The binder covers a largely hydrophobic surface of strands and helices on the KH type-2 domain of the GTPase Era from Thermosipho melanesiensis.

Target: TYEEIPHSVAVIVEEIKERDNGILYIRANIYVDRNSQKGIIIGNKGTMIKKIGQNARQEIEYLVGGKVFLDLHVKVKR

Starting binder, 90 residues: MSEEEKKKRRKRIALALIAVNFILFPGIVYALMKNAAKNKKEREALKKFFRKEFENMKKNLKKIAKKFGAEEEYDKLAERYDKFMEELLQ

Structure prediction before any mutation:
Amino acid sequence: TYEEIPHSVAVIVEEIKERDNGILYIRANIYVDRNSQKGIIIGNKGTMIKKIGQNARQEIEYLVGGKVFLDLHVKVKR
Amino acid sequence: MSEEEKKKRRKRIALALIAVNFILFPGIVYALMKNAAKNKKEREALKKFFRKEFENMKKNLKKIAKKFGAEEEYDKLAERYDKFMEELLQ
Repeated sequence: TYEEIPHSVAVIVEEIKERDNGILYIRANIYVDRNSQKGIIIGNKGTMIKKIGQNARQEIEYLVGGKVFLDLHVKVKR
Repeated sequence: MSEEEKKKRRKRIALALIAVNFILFPGIVYALMKNAAKNKKEREALKKFFRKEFENMKKNLKKIAKKFGAEEEYDKLAERYDKFMEELLQ
């Protein structure tokens, strides 16, 4: 069986804008099929999603040459 | 704002979009692979699914990179994350 295997995983960037203070604001939704998958991505006390987001922010800042605020949300798509 | 400045801004936004996808997708795969597969058959099916999804993502991002003049940056990201995904899904 494929109980924990996703049938759809998507990263959708909802918004990218440069704020007045020069920070690049990025809002991205991570869509998964099931609540169990959402729980895995968030992790215990949010530690996994924080790790994913901090690593991503650092890498994006290096690439674009500026400060970034990365606003991540995990959602279940039915 | 000059046309050249507008073009640079659009490229910077495109690069951010491309980077977000290349960086977040493998992190999500890592989290799901770490916790999901229980047997060899299920694990191999999951690997095949993630390989296919990564290739689809790259195709879409390449179109964006071409449209906004970010092919060199795309190529570097694709090379780095091809390697990462190959190791993750071996």

The binder's first helix runs across target strand residues V11, V13 and I16 and helix residues I40, I41, M48 and I60. Its second helix meets the loop around target H7, and its third reaches target E59 and L63. All structures and effects on binding here are computed, judged from predicted interfaces rather than measured.

## Mutant 1: K38A

K38A is predicted to bind more tightly than the starting design and becomes the current lead. This binder loop lysine only grazes target E3, and alanine makes no lasting contact, so the contacts don't explain the gain.

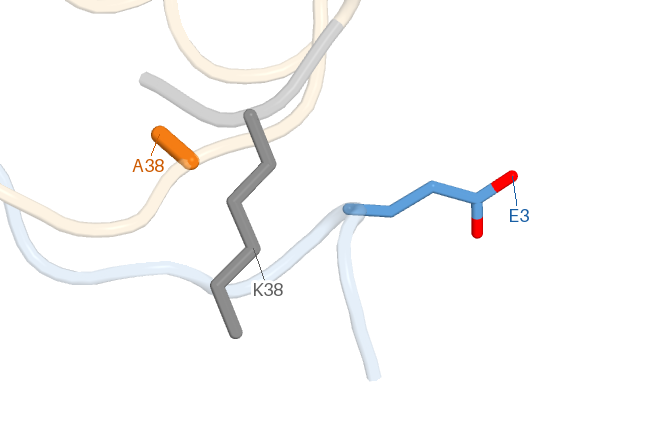
K38A beside target E3, with the old side chain gray, the new one orange and target residues blue. In every panel, a dashed line is a polar contact in that particular model; the discussion ignores those that don't recur across predictions.

## Mutant 2: I13F

I13F scores level with the current lead and is not kept. In the binder's first helix, isoleucine rests against target I16. Phenylalanine also reaches target L24, but the wider hydrophobic contact brings no predicted benefit.

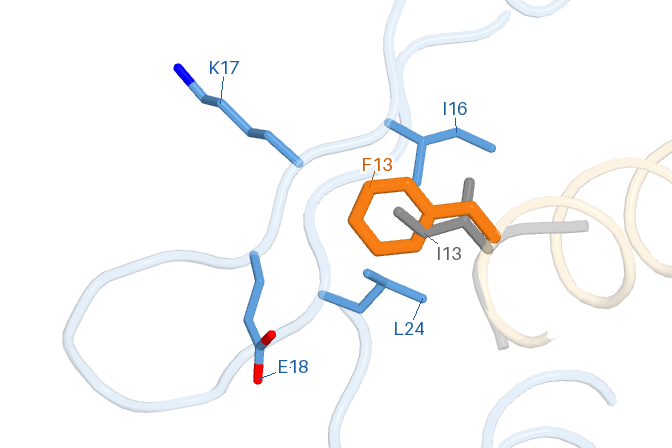
I13F with target I16, K17, E18 and L24.

## Mutant 3: E42L

Predicted affinity is lower with E42L, which is dropped. The second-helix glutamate has no stable target partner, whereas leucine lies against target E4, a poor match for a hydrocarbon. Some contacts form elsewhere, but binder L46 and F50 lose target H7 and V9, and binder R12 loses its hydrogen bond to the target V64 backbone. The binder may be seated less well.

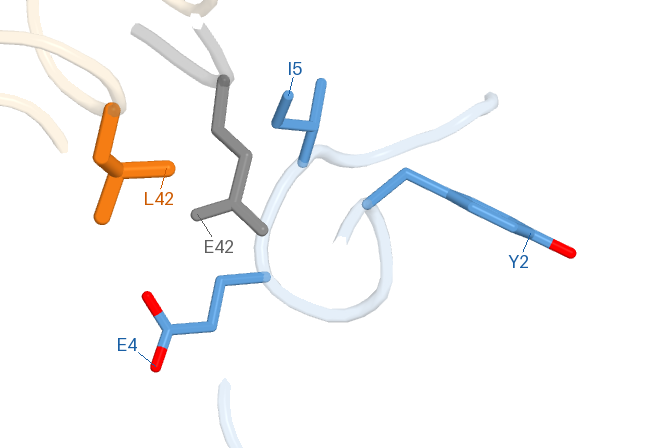
E42L with target Y2, E4 and I5.

## Mutant 4: L17E

L17E leaves predicted binding about the same, so the current lead stays. The first-helix leucine touches target V13 and I16, while glutamate keeps only V13. Tolerance of a charge suggests that this position is partly exposed to solvent.

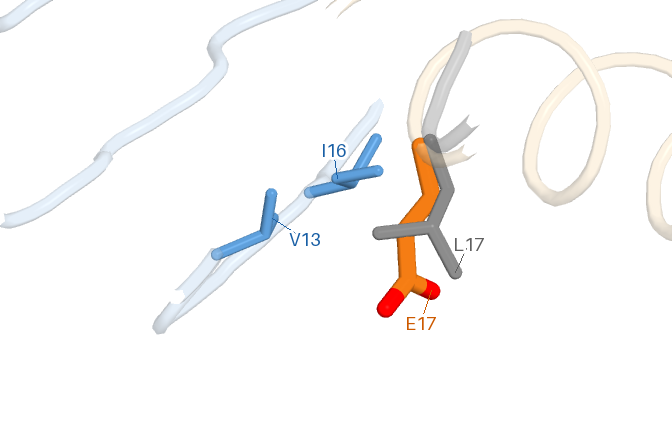
L17E with target V13 and I16.

## Mutant 5: N39D

N39D is computed to be neutral and is set aside. Neither side chain holds a target contact from this binder loop. A salt bridge appears between binder R9 and target E18, without apparent benefit.

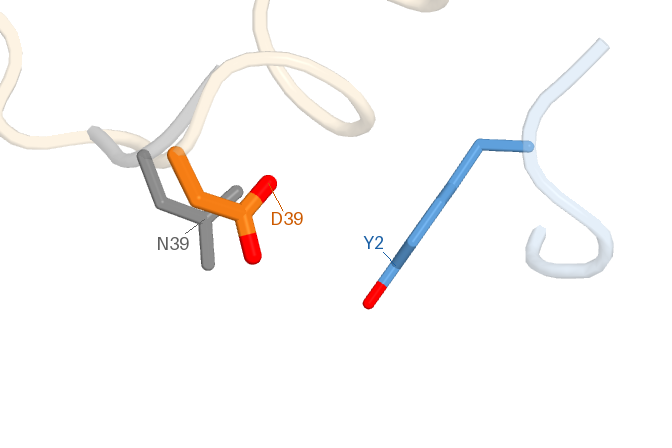
N39D near target Y2.

## Mutant 6: G27E

G27E is expected to be a weaker binder and is discarded. The first-helix glycine just brushes target I52, and glutamate presses against it. Putting a carboxylate beside a hydrophobic side chain probably costs hydration without supplying a charged partner. Binder Y81 also loses its hydrogen bond to target E59.

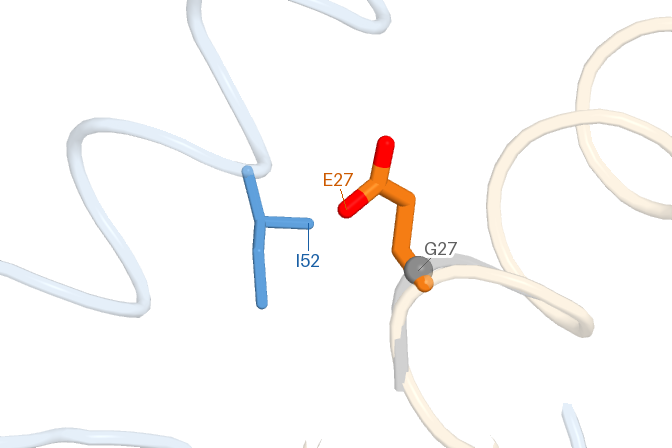
G27E with target I52.

## Mutant 7: L77F

L77F scores far below the current lead and goes no further. Both side chains contact target L63 from the binder's third helix, but with phenylalanine the binder loses the same R12, L46 and F50 contacts as in mutant 3. The larger, rigid ring may fit badly enough to shift the whole binder.

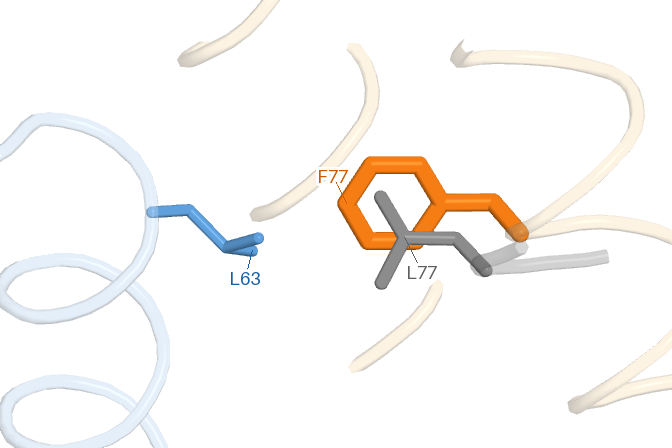
L77F with target L63.

## Mutant 8: Y81K

With Y81K, predicted affinity is essentially unchanged, and tyrosine stays. Its hydrogen bond from the third helix to target E59 becomes a lysine salt bridge. Either seems to serve this carboxylate equally well.

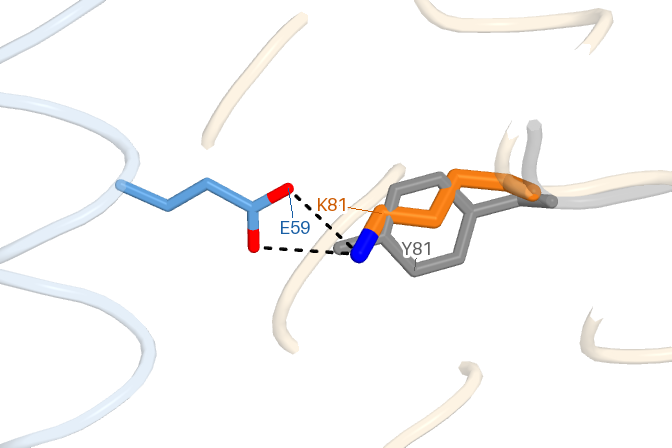
Y81K with target E59.

## Mutant 9: I28T and F49T

Together, I28T and F49T are computed to be favorable, and this mutant becomes the current lead. In the first helix, T28 keeps isoleucine's contacts with target I30 and I41 and adds V9. In the second, F49 lies against target H7 and S8, whereas T49 only skims H7.

Binder F25 now meets target V9, while binder E53 touches target S8 and hydrogen bonds to the V9 backbone. Smaller side chains may let this target loop settle closer, though neither change is tested alone.

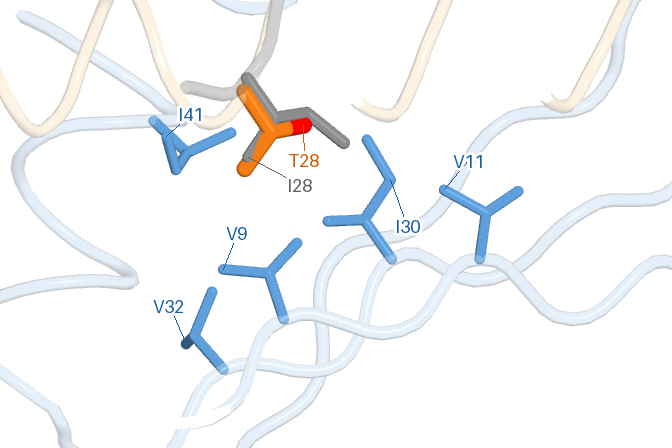
I28T with target V9, V11, I30, V32 and I41.

## Mutant 10: A31I and A45E

The pair A31I and A45E scores about the same as the current lead and is not adopted. In the first helix, A31 touches target M48, and isoleucine extends to target I41 and I52 as well. Second-helix position 45 stays clear of the target as either alanine or glutamate.

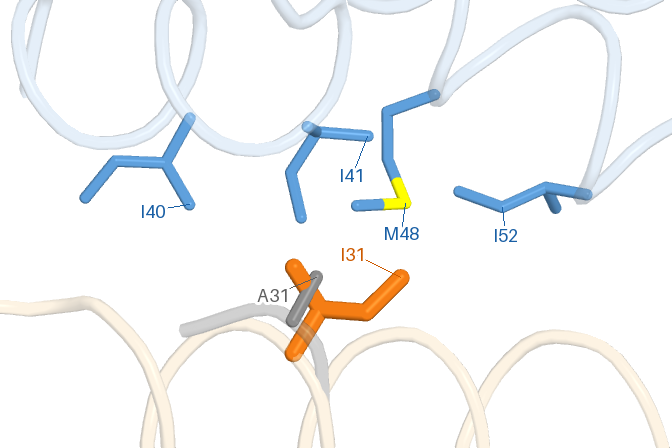
A31I with target I40, I41, M48 and I52.

## Mutant 11: A31I

A31I alone also makes little difference to predicted binding, so alanine remains. Isoleucine again reaches target I41, M48 and I52. There appears to be room here but no reward for filling it, and A45E was probably not masking a gain.

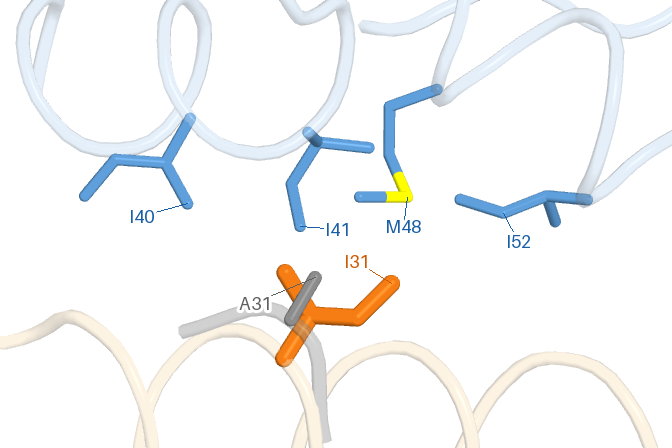
A31I on its own, with target I40, I41, M48 and I52.

## Mutant 12: A16R and R80L

Combining A16R with R80L is predicted to bind much more weakly, and both are dropped. First-helix A16 lightly touches target I16, L24, I26 and V64, and arginine pushes a long, charged side chain against this hydrophobic patch. Binder R12 loses its salt bridge to target E18 and its hydrogen bond to the V64 backbone.

In the third helix, R80L removes a salt bridge to target E59 and offers no replacement. Either change could be responsible, or both.

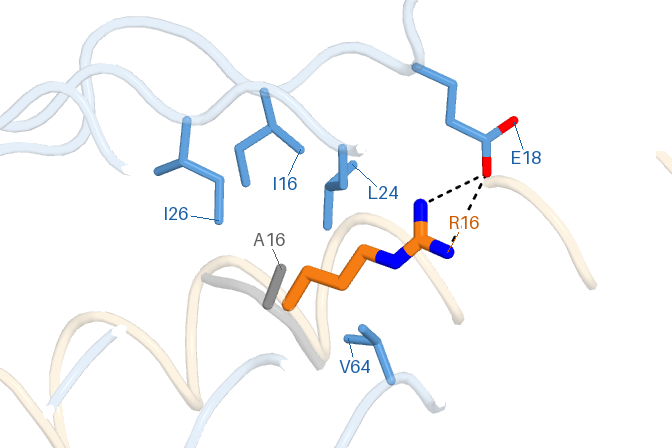
A16R with target I16, E18, L24, I26 and V64.

## Mutant 13: I13F and N21I

I13F with N21I gives no real shift in predicted affinity, and neither is carried forward. Beyond target I16, F13 reaches target K17 and L24. Further along the first helix, isoleucine keeps asparagine's contact with target V11 and adds V13. Binder R12 loses its salt bridge to target E18, which might offset the extra packing.

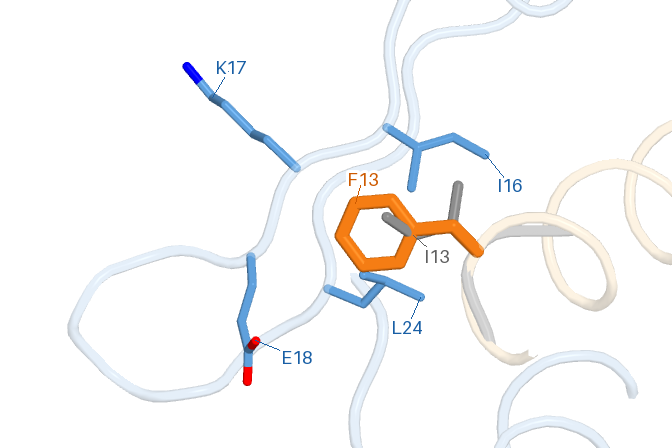
I13F with target I16, K17, E18 and L24.

## Mutant 14: L17E and A45E

L17E plus A45E scores on a par with the current lead, which stands. Binder position 17 touches target V13 as either residue, and position 45 still has no partner. Binder E53 loses its contact with target S8 at no evident cost.

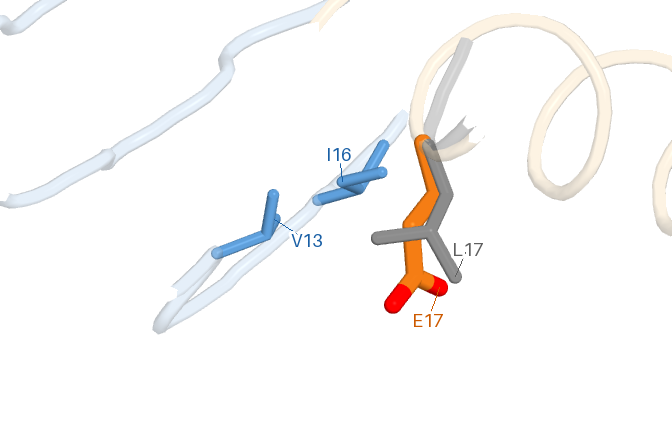
L17E with target V13 and I16.

## Mutant 15: I23W

I23W is computed to be unfavorable and is not retained. The first-helix isoleucine sits against target A56 and E59, and tryptophan adds N55. Although other contacts form, binder L77 loses target L63 and binder Y81 loses its hydrogen bond to E59. The bulky indole plausibly displaces the third helix.

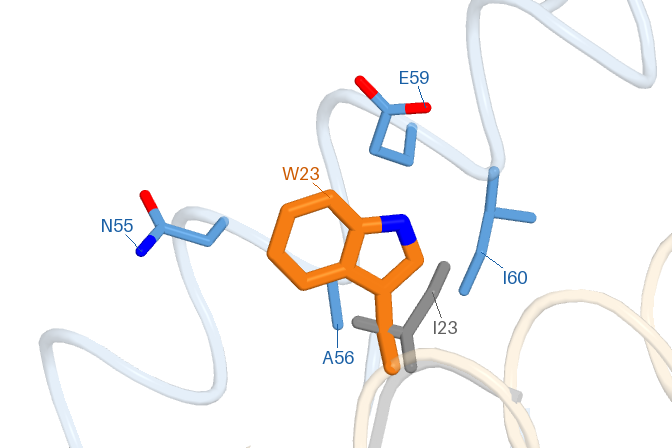
I23W with target N55, A56, E59 and I60.

## Mutant 16: L17E

On its own in the current lead, L17E is predicted to bind about as tightly as leucine and is left out. Glutamate preserves the contact with target V13, in keeping with this position's earlier tolerance.

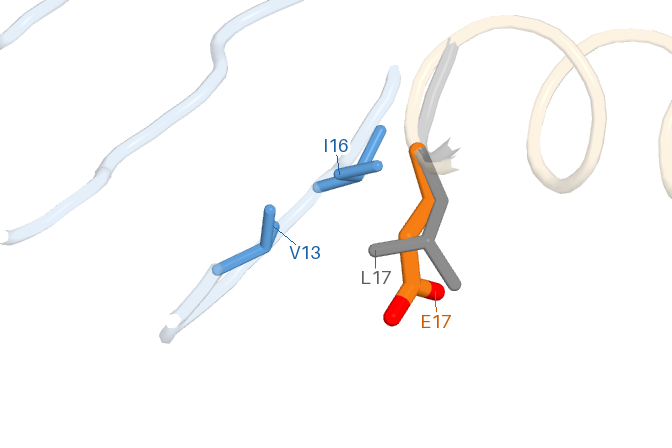
L17E alone, with target V13 and I16.

## What this target wants

The best design overall is mutant 9, carrying K38A, I28T and F49T. It scores far above the start, with a confidently predicted interface.

Final binder: MSEEEKKKRRKRIALALIAVNFILFPGTVYALMKNAAANKKEREALKKTFRKEFENMKKNLKKIAKKFGAEEEYDKLAERYDKFMEELLQ

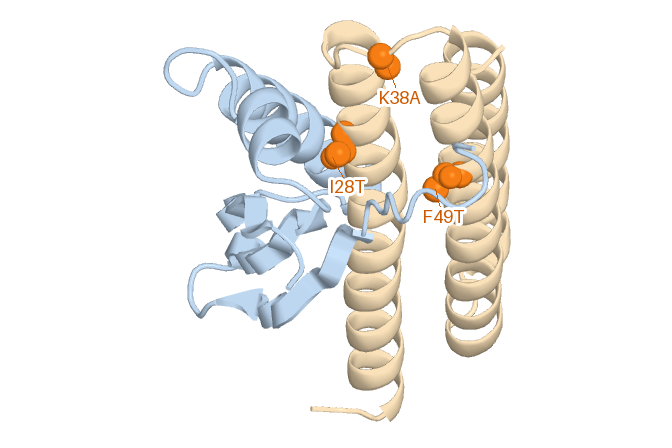
The final complex, with the target pale blue, the binder pale orange and side chains that differ from the start as orange spheres.

The predictions favor a first helix with moderately sized hydrophobic side chains. Binder V20 covers target V13, I26 and I60, binder L24 covers V11 and L72, and binder L32 covers Q37, I40 and I41, though none of these three is varied. Aliphatic residues suit binder position 23, against target A56, and position 77, against target L63. Threonines at binder 28 and 49 are favored as a pair, as is alanine at 38.

Polar contacts frame this core. Binder R9 and R12 pair with target E18, R12 and E53 hydrogen bond to the target backbone at V64 and V9 respectively, and R80 and Y81 engage target E59, with lysine an acceptable substitute at 81.

The predictions argue against large aromatics at binder 23 and 77, glutamate at 27, leucine at 42, and arginine at 16 combined with loss of R80. Positions 17, 39 and 45 accept an acidic residue, while extra hydrophobic contact at 13, 21 or 31 brings no computed gain.